The target is small ribosomal subunit protein uS15: MALSAQEKDAIVKEHQTSETDTGSPEVQIALLTANINKLQGHFADHKQDHHSRRGLIRMVNQRRKLLDYLKGKDVNRYAALIQKLGLRR

The starting binder is a nanobody (VHH): EVQLVESGGGLVQAGGSLGLSCSASGLTSNIIFDGWYRQAPGKQREFVARIMYLGETHYADTVKGRFTISRDNAKNTVYLQMNSLKPEDTAVYYCSSLDEDGDEYWGQGTLVTVSS

Computed backbone of the complex, before any changes:
Amino acid sequence: MALSAQEKDAIVKEHQTSETDTGSPEVQIALLTANINKLQGHFADHKQDHHSRRGLIRMVNQRRKLLDYLKGKDVNRYAALIQKLGLRR
Amino acid sequence: EVQLVESGGGLVQAGGSLGLSCSASGLTSNIIFDGWYRQAPGKQREFVARIMYLGETHYADTVKGRFTISRDNAKNTVYLQMNSLKPEDTAVYYCSSLDEDGDEYWGQGTLVTVSS
């Protein structure tokens, strides 16, 4: 289940660091988080849904890498994003 | 060797509460999510709850508001707090972990019996 173009645009606008920002870590992590949540609601425990499971795994790993990058680059931006997205440990 | 060991199962009266735990050992890769599943006699295994690495949780509709999944990363232990138990919750409860390489691990199960 992919995000619609309208869903993507809303997320970009909410998280962009400037009006032209479509690719910052914040935007990418927010888009991944929305996709993960959408796929999680669809995620089946049946063996036939292997593609959704593998896609979920890839997105979670990609988000982890971006979060690690952002934390290393700017811990304040990282903390703000974690709080804004409702992510916690 | 990766091992998941459930504990906390038992007999409880309807309306009661029970806490399950799942201890993991032998992990060689990062876990990306942990879950609880259950299987009642004669039925297919069904999803109960999942917790992801950064704390996002998801629940089956049948347990929302009554069950809470949590994780203690320091102890490599996942918990399922079950409140307001119903006879329909009677099942063998299994914990499951999925690592970043896509390998899935399962425990042996712990029986929960909810009497009316």

Numbering is sequential along each chain and follows no antibody scheme. The site is mostly helical, with the target's hydrophobic I36, F43, L56, I57 and V60 lying among polar Q40 and positively charged R53, R63 and R64, and a terminal loop adding L87 to R89. All structures and outcomes here are computed, and none is confirmed by experiment. Each mutant is made from, and compared with, the best design so far, the incumbent.

The binder's M52, in CDR2, rests on target I36 and V60. Can you say whether the nanobody attaches better after M52I? Yes, it is predicted to, and this mutant becomes the incumbent. I52 meets target Q40, L56 and V60, while binder N30 and I31 gain contacts with target R64, and binder Y53 with target R63. The shorter, branched side chain may let both loops settle closer.

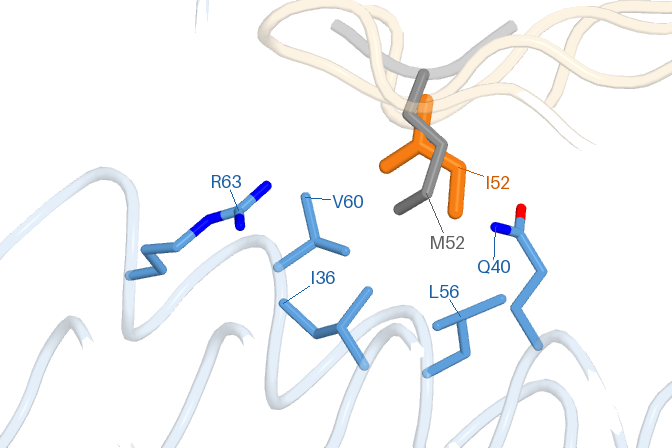
M52I, with the old side chain gray, the new one orange, and target I36, Q40, L56, V60 and R63 blue. Throughout, dashed lines are the polar contacts of just the one model drawn; the text counts only contacts that most of the models share.

Next door, Y53 lies against target V60 and R64 and hydrogen-bonds to R89 and, through backbone, R63. Where does Y53Q belong: stronger binder, weaker binder or no change? Weaker, by prediction. No reliable pose emerges, but glutamine probably cannot replace the ring's broad packing surface.

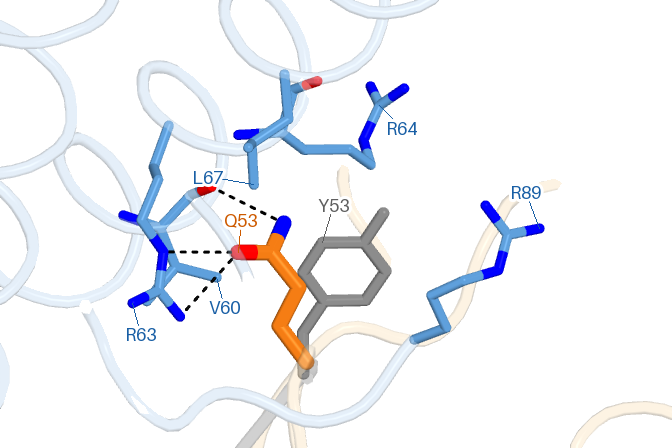
Y53Q beside target V60, R63, R64 and R89.

In CDR1, N30 leans on target R64, and I31 makes a backbone hydrogen bond to it. Is the mutant with N30S and I31S a stronger binder? No, it is predicted to be far weaker. Its placement is uncertain, and although two small serines might undersupport the loop, neither can be blamed alone.

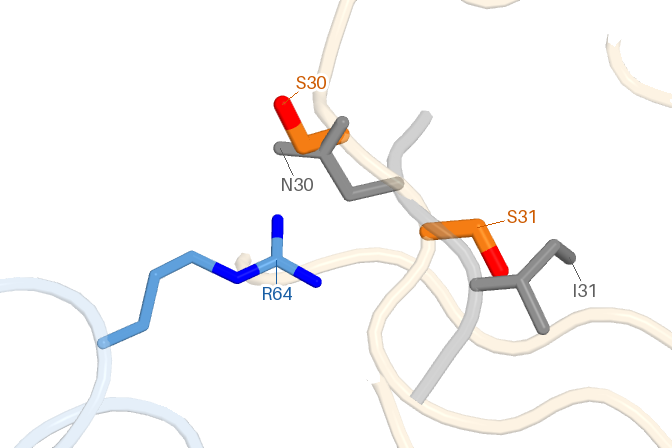
N30S and I31S near target R64.

E56 in CDR2 forms a salt bridge with target R63 and touches L87. Does E56D favor binding or disfavor it? The prediction disfavors it and offers no dependable pose. Aspartate keeps the charge but is one carbon shorter, so it may struggle to reach the arginine from this loop.

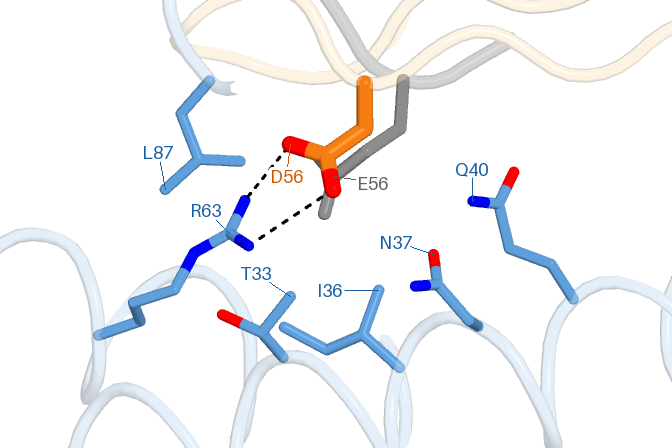
E56D with target N37, Q40, R63 and L87.

Back in CDR1, N30 sits against target R64. Does N30D improve binding, or is it a liability? It is a predicted liability. An acid beside an arginine looks attractive, but there is no trustworthy pose to explain the decline.

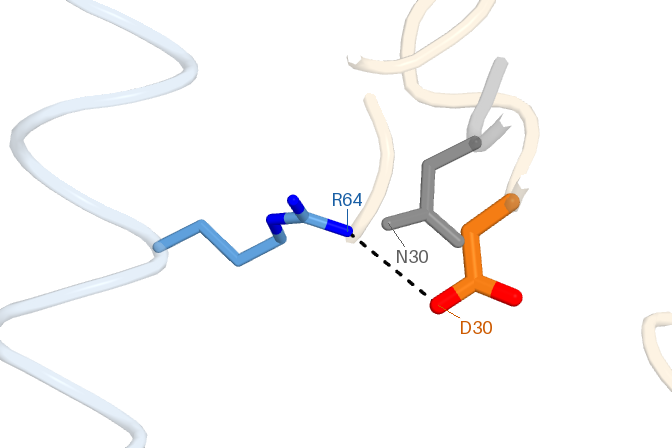
N30D beside target R64.

G55 in CDR2 only grazes target R88. Would G55E make a stronger or a weaker candidate? Far weaker, the calculation suggests, with no settled placement. The turn may need glycine's small size or unusual backbone freedom.

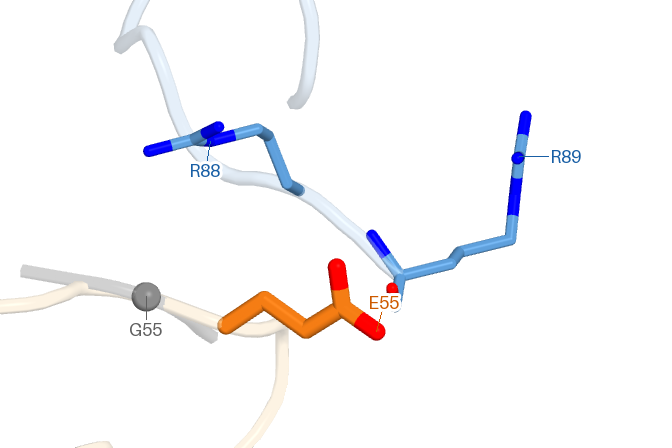
G55E near target R88 and R89.

Binder E56 still pairs with target R63 and touches L87. Does the nanobody attach better after E56I? No, it is expected to attach far less well. The pose is unresolved, but isoleucine cannot form a salt bridge, which may be why it costs more than aspartate.

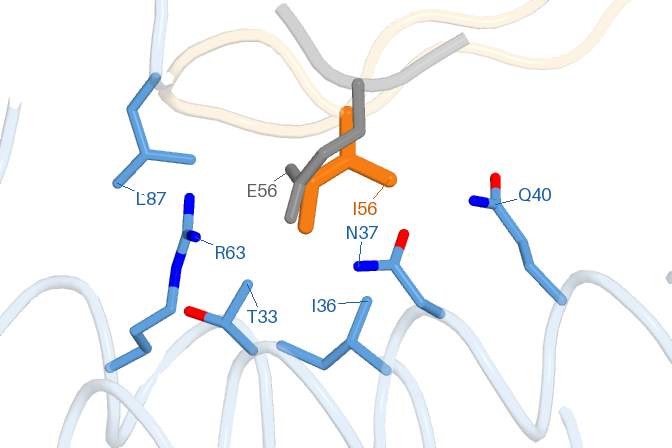
E56I with target N37, Q40, R63 and L87.

I32 in CDR1 nestles against target I57 and V60. Which bin takes I32F: stronger, weaker or unchanged? Weaker, by a large predicted margin. No clear pose results, and the ring may simply be too bulky here.

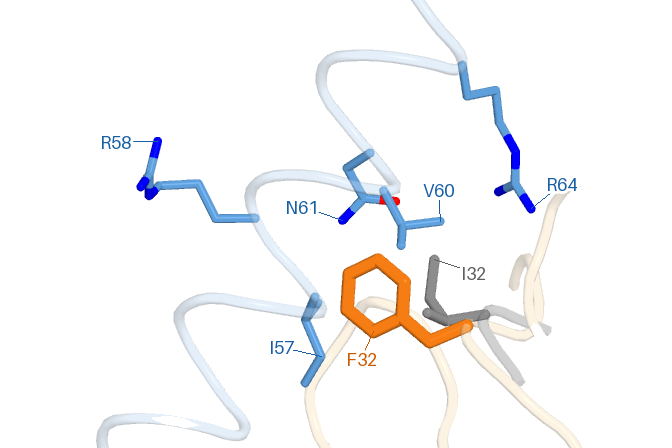
I32F laid onto the earlier design's pose, with target I57, V60, N61 and R64.

Consider again binder N30, resting on target R64. Is the N30E mutant a stronger binder? No, it is computed to be weaker, with its position uncertain. Both acids fall short, hinting that neutral asparagine suits this spot better than a negative charge.

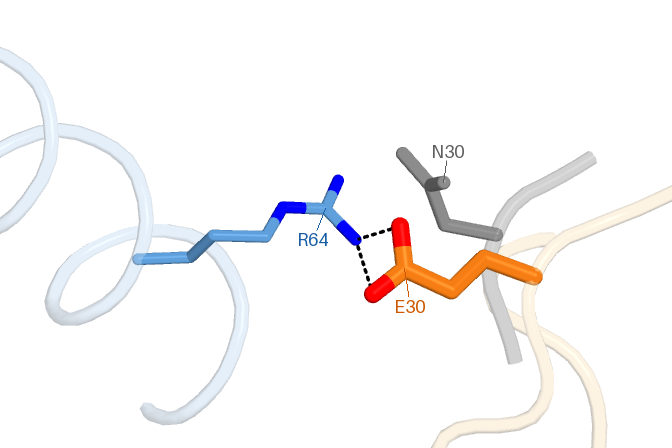
N30E beside target R64.

In CDR2, L54 touches target L67 and L87 to R89, sharing a backbone hydrogen bond with R88, while binder E56 meets target R63 and L87. Do L54P and E56D together favor binding or disfavor it? They favor it in the prediction, and both enter the incumbent. D56 keeps the glutamate's contacts, while P54 retains only target L67 and L87. Binder G55 gains a backbone hydrogen bond with target L87, and binder R50 bonds to target Q40. Binder I52 trades target L56 for I36, and binder Y53 leaves target V60. Since E56D alone does worse, proline plausibly reshapes the loop to suit the shorter acid, though L54P is never tried alone.

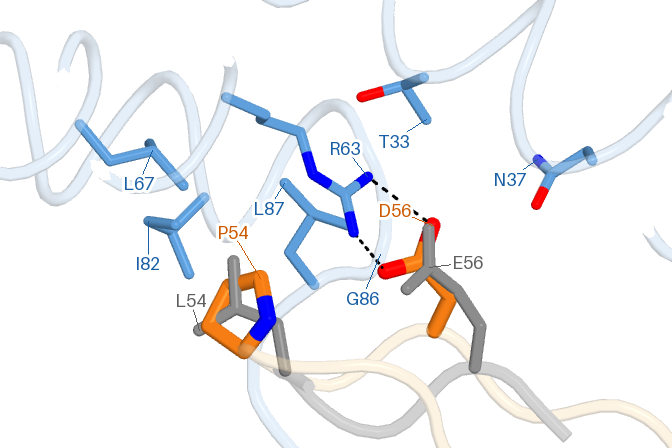
L54P and E56D among target R63, L67, G86 and L87.

Binder Y53 now lies on target R64 and keeps its backbone bond to R63. Is Y53F an improvement or a liability? A large liability for predicted binding. F53 preserves both contacts and binder R50 gains target F43, but binder G55 and D56 lose contacts with target L87, and binder H58 its hydrogen bond to target N37. Removing the hydroxyl may shift the loop, though the residue's own contacts do not show why.

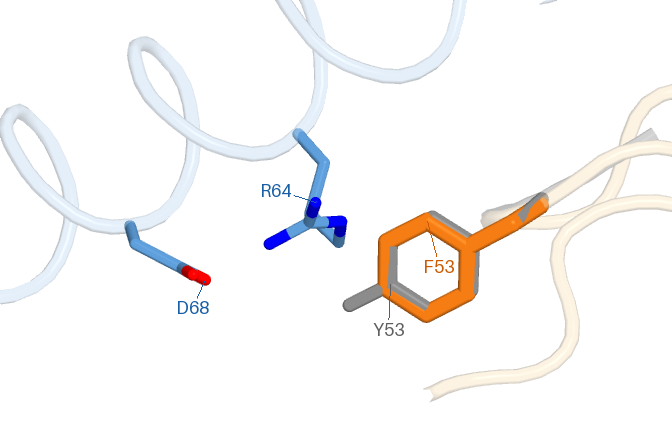
Y53F near target R64 and D68.

R50 in CDR2 hydrogen-bonds to target Q40. Would R50K be a stronger or a weaker candidate? Much weaker, as modelled. Lysine keeps that bond, yet binder G55 loses its bond to target L87, and binder H58 its packing against target N37. Charge alone seems insufficient, and arginine's flat, longer tip may help position the loop.

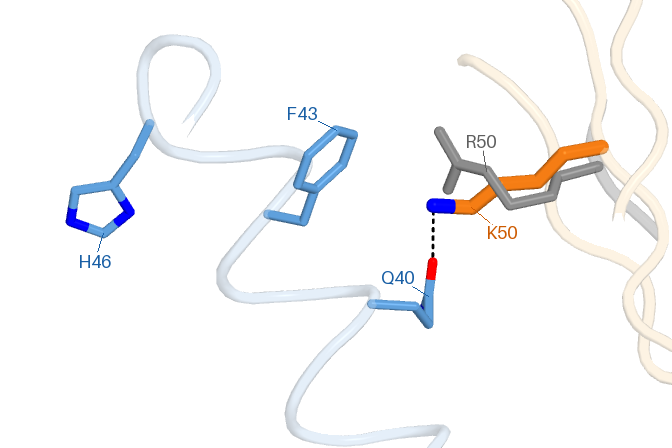
R50K with target Q40, F43 and H46.

L98 in CDR3 presses on target R53 and I57. Would you say the binder attaches better after L98I? No, it is predicted to attach less well. I98 touches only target I57, and binder I52 and H58 lose contacts with target I36 and N37, respectively. Branching nearer the backbone probably spoils the reach across this patch.

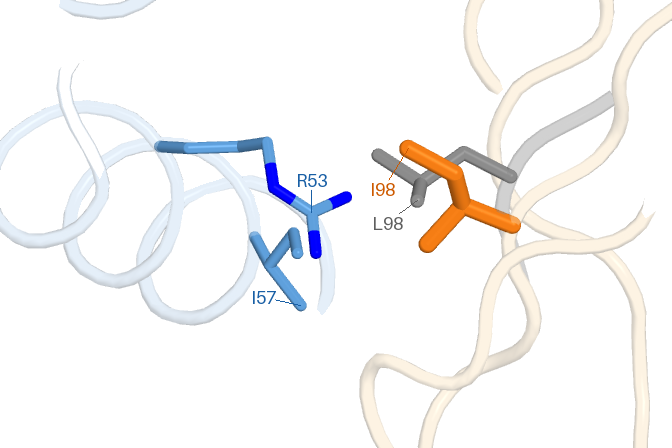
L98I beside target R53 and I57.

H58 in CDR2 both touches and hydrogen-bonds to target N37 and Q40. How would you sort H58F: stronger, weaker or no change? Stronger, by prediction, and the replacement joins the incumbent. F58 lies against the same two residues without the hydrogen bonds. Covering this surface with a ring may matter more than polar bonds that must compete with water.

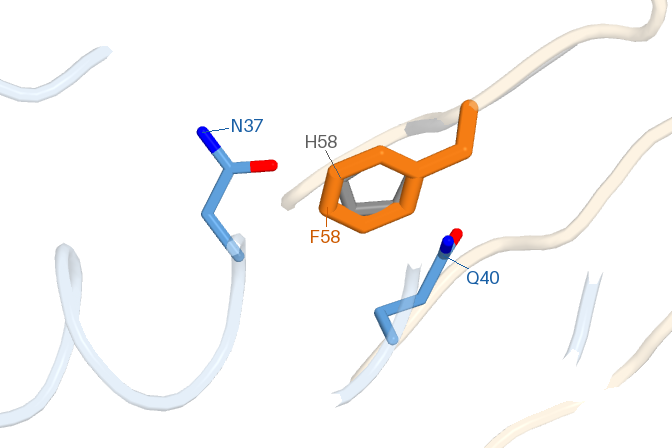
H58F beside target N37 and Q40.

In CDR1, F33 contacts target F43 and L56, while binder D34 has no consistent target partner. Is the mutant with F33M and D34T a stronger binder? No, it is expected to bind about as well, so the incumbent stays. M33 keeps both contacts, and T34 remains unengaged. Binder E100 gains a salt bridge to target R64, while binder I31 loses its bond there and binder I52 leaves target V60. These shifts may cancel.

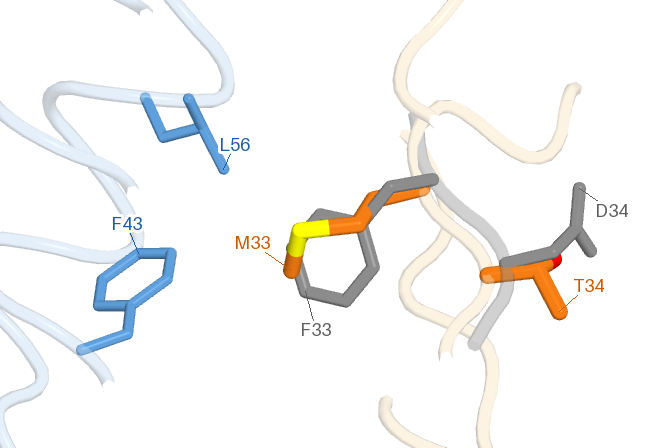
F33M and D34T with target F43 and L56.

Binder L98 still spans target R53 and I57. Does L98G favor binding or disfavor it? It strongly disfavors predicted binding. Glycine makes no lasting contact. Binder F33 slides from target L56 to I57 and binder E100 engages target N61 and R64, while binder I31 and R50 lose their hydrogen bonds. Together with L98I, this suggests that leucine's bulk and shape help seat the nanobody.

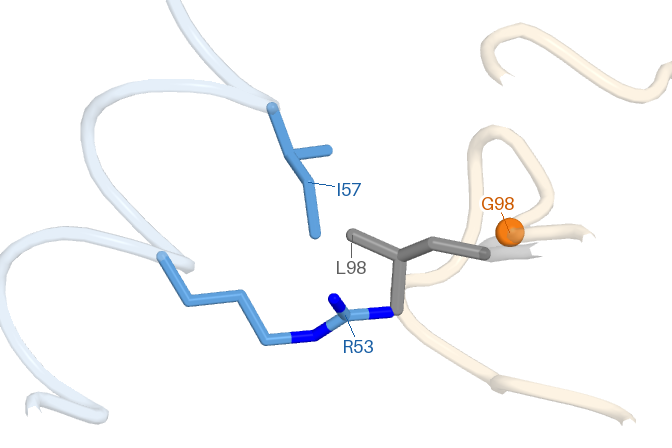
L98G beside target R53 and I57.

D56 in CDR2 pairs with target R63 and rests on L87. Does D56S improve binding, or is it a liability? It is a major liability in the calculation. Serine merely brushes target N37, R63 and L87, so lost charge and packing are the likely cause.

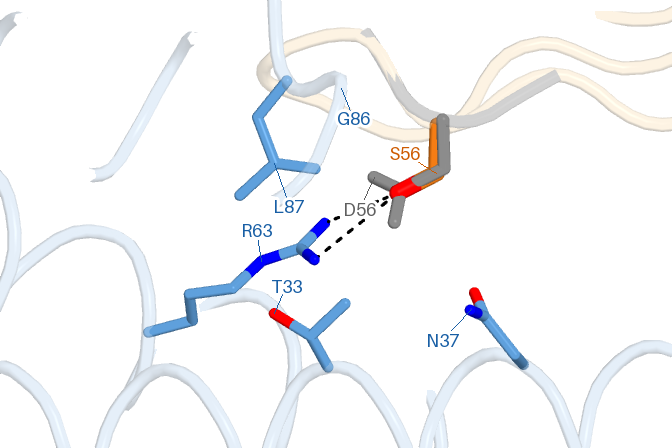
D56S among target N37, R63 and L87.

The same aspartate, with its hold on target R63 and L87, can also become valine. Would D56V be a stronger or a weaker candidate? Far weaker, by prediction. V56 still touches target L87, binder E100 gains a backbone bond to target N61, and binder I52 loses target I36. Packing apparently cannot make up for the missing salt bridge.

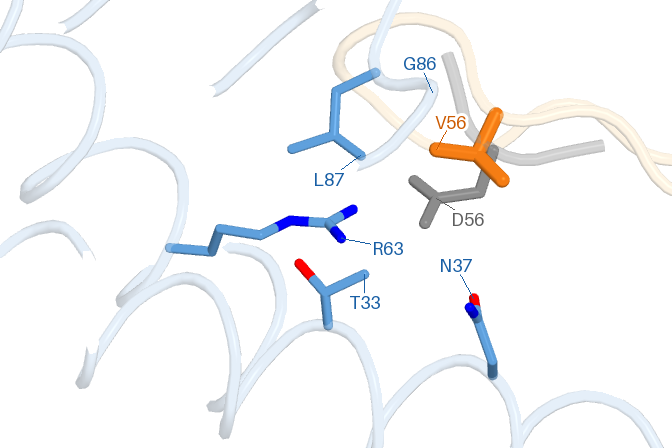
D56V among target N37, R63 and L87.

In CDR1, I32 still sits on target I57 and V60. Can you tell whether the binder attaches better after I32T? No, it is predicted to attach about as before, and the incumbent stays. Threonine keeps both contacts, suggesting that a compact, branched shape, which phenylalanine lacks, matters more here than being wholly hydrophobic.

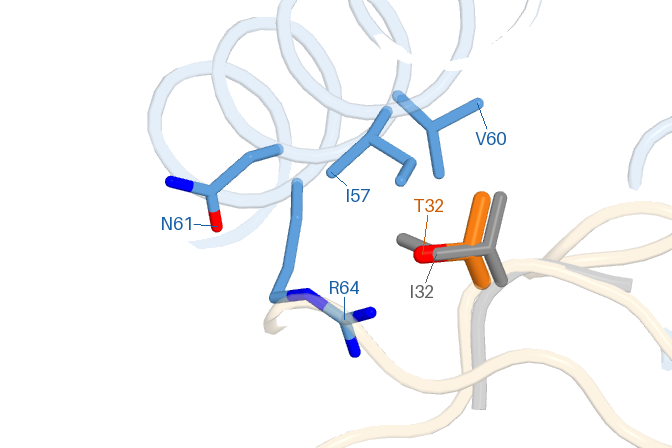
I32T with target I57, V60, N61 and R64.

The best design overall carries M52I, L54P, E56D and H58F. It is predicted to bind far better than the start, with moderate confidence in its modelled interface.

Its sequence is: EVQLVESGGGLVQAGGSLGLSCSASGLTSNIIFDGWYRQAPGKQREFVARIIYPGDTFYADTVKGRFTISRDNAKNTVYLQMNSLKPEDTAVYYCSSLDEDGDEYWGQGTLVTVSS

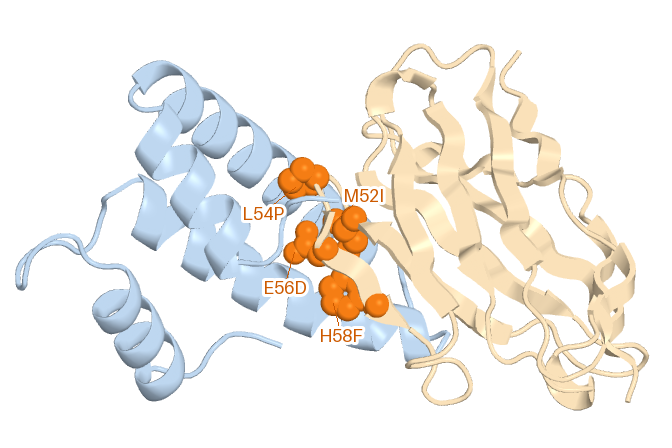
The whole final complex, with the target pale blue, the binder pale orange and the side chains that differ from the start as orange spheres.

Against this target, the predictions favor an interface centered on a well-shaped CDR2. That means isoleucine at binder position 52 against target I36, Q40 and V60, and phenylalanine at 58 over target N37 and Q40. Binder position 56 calls for an acid facing target R63, with aspartate favored only alongside proline at 54. The binder's R50, Y53 and G55 are best kept, since even close substitutes for the first two cost a great deal.

Around that core, the predictions favor binder N30 beside target R64, a compact branched residue at 32 on target I57 and V60, a hydrophobic side chain at 33 on target F43 and L56, and leucine at 98 across target R53 and I57. In the binder, they argue against an uncharged residue at 56, a large ring at 32, paired serines at 30 and 31, removal of the side chain at 98, and acids at 30 or 55, however inviting the target's nearby arginines look.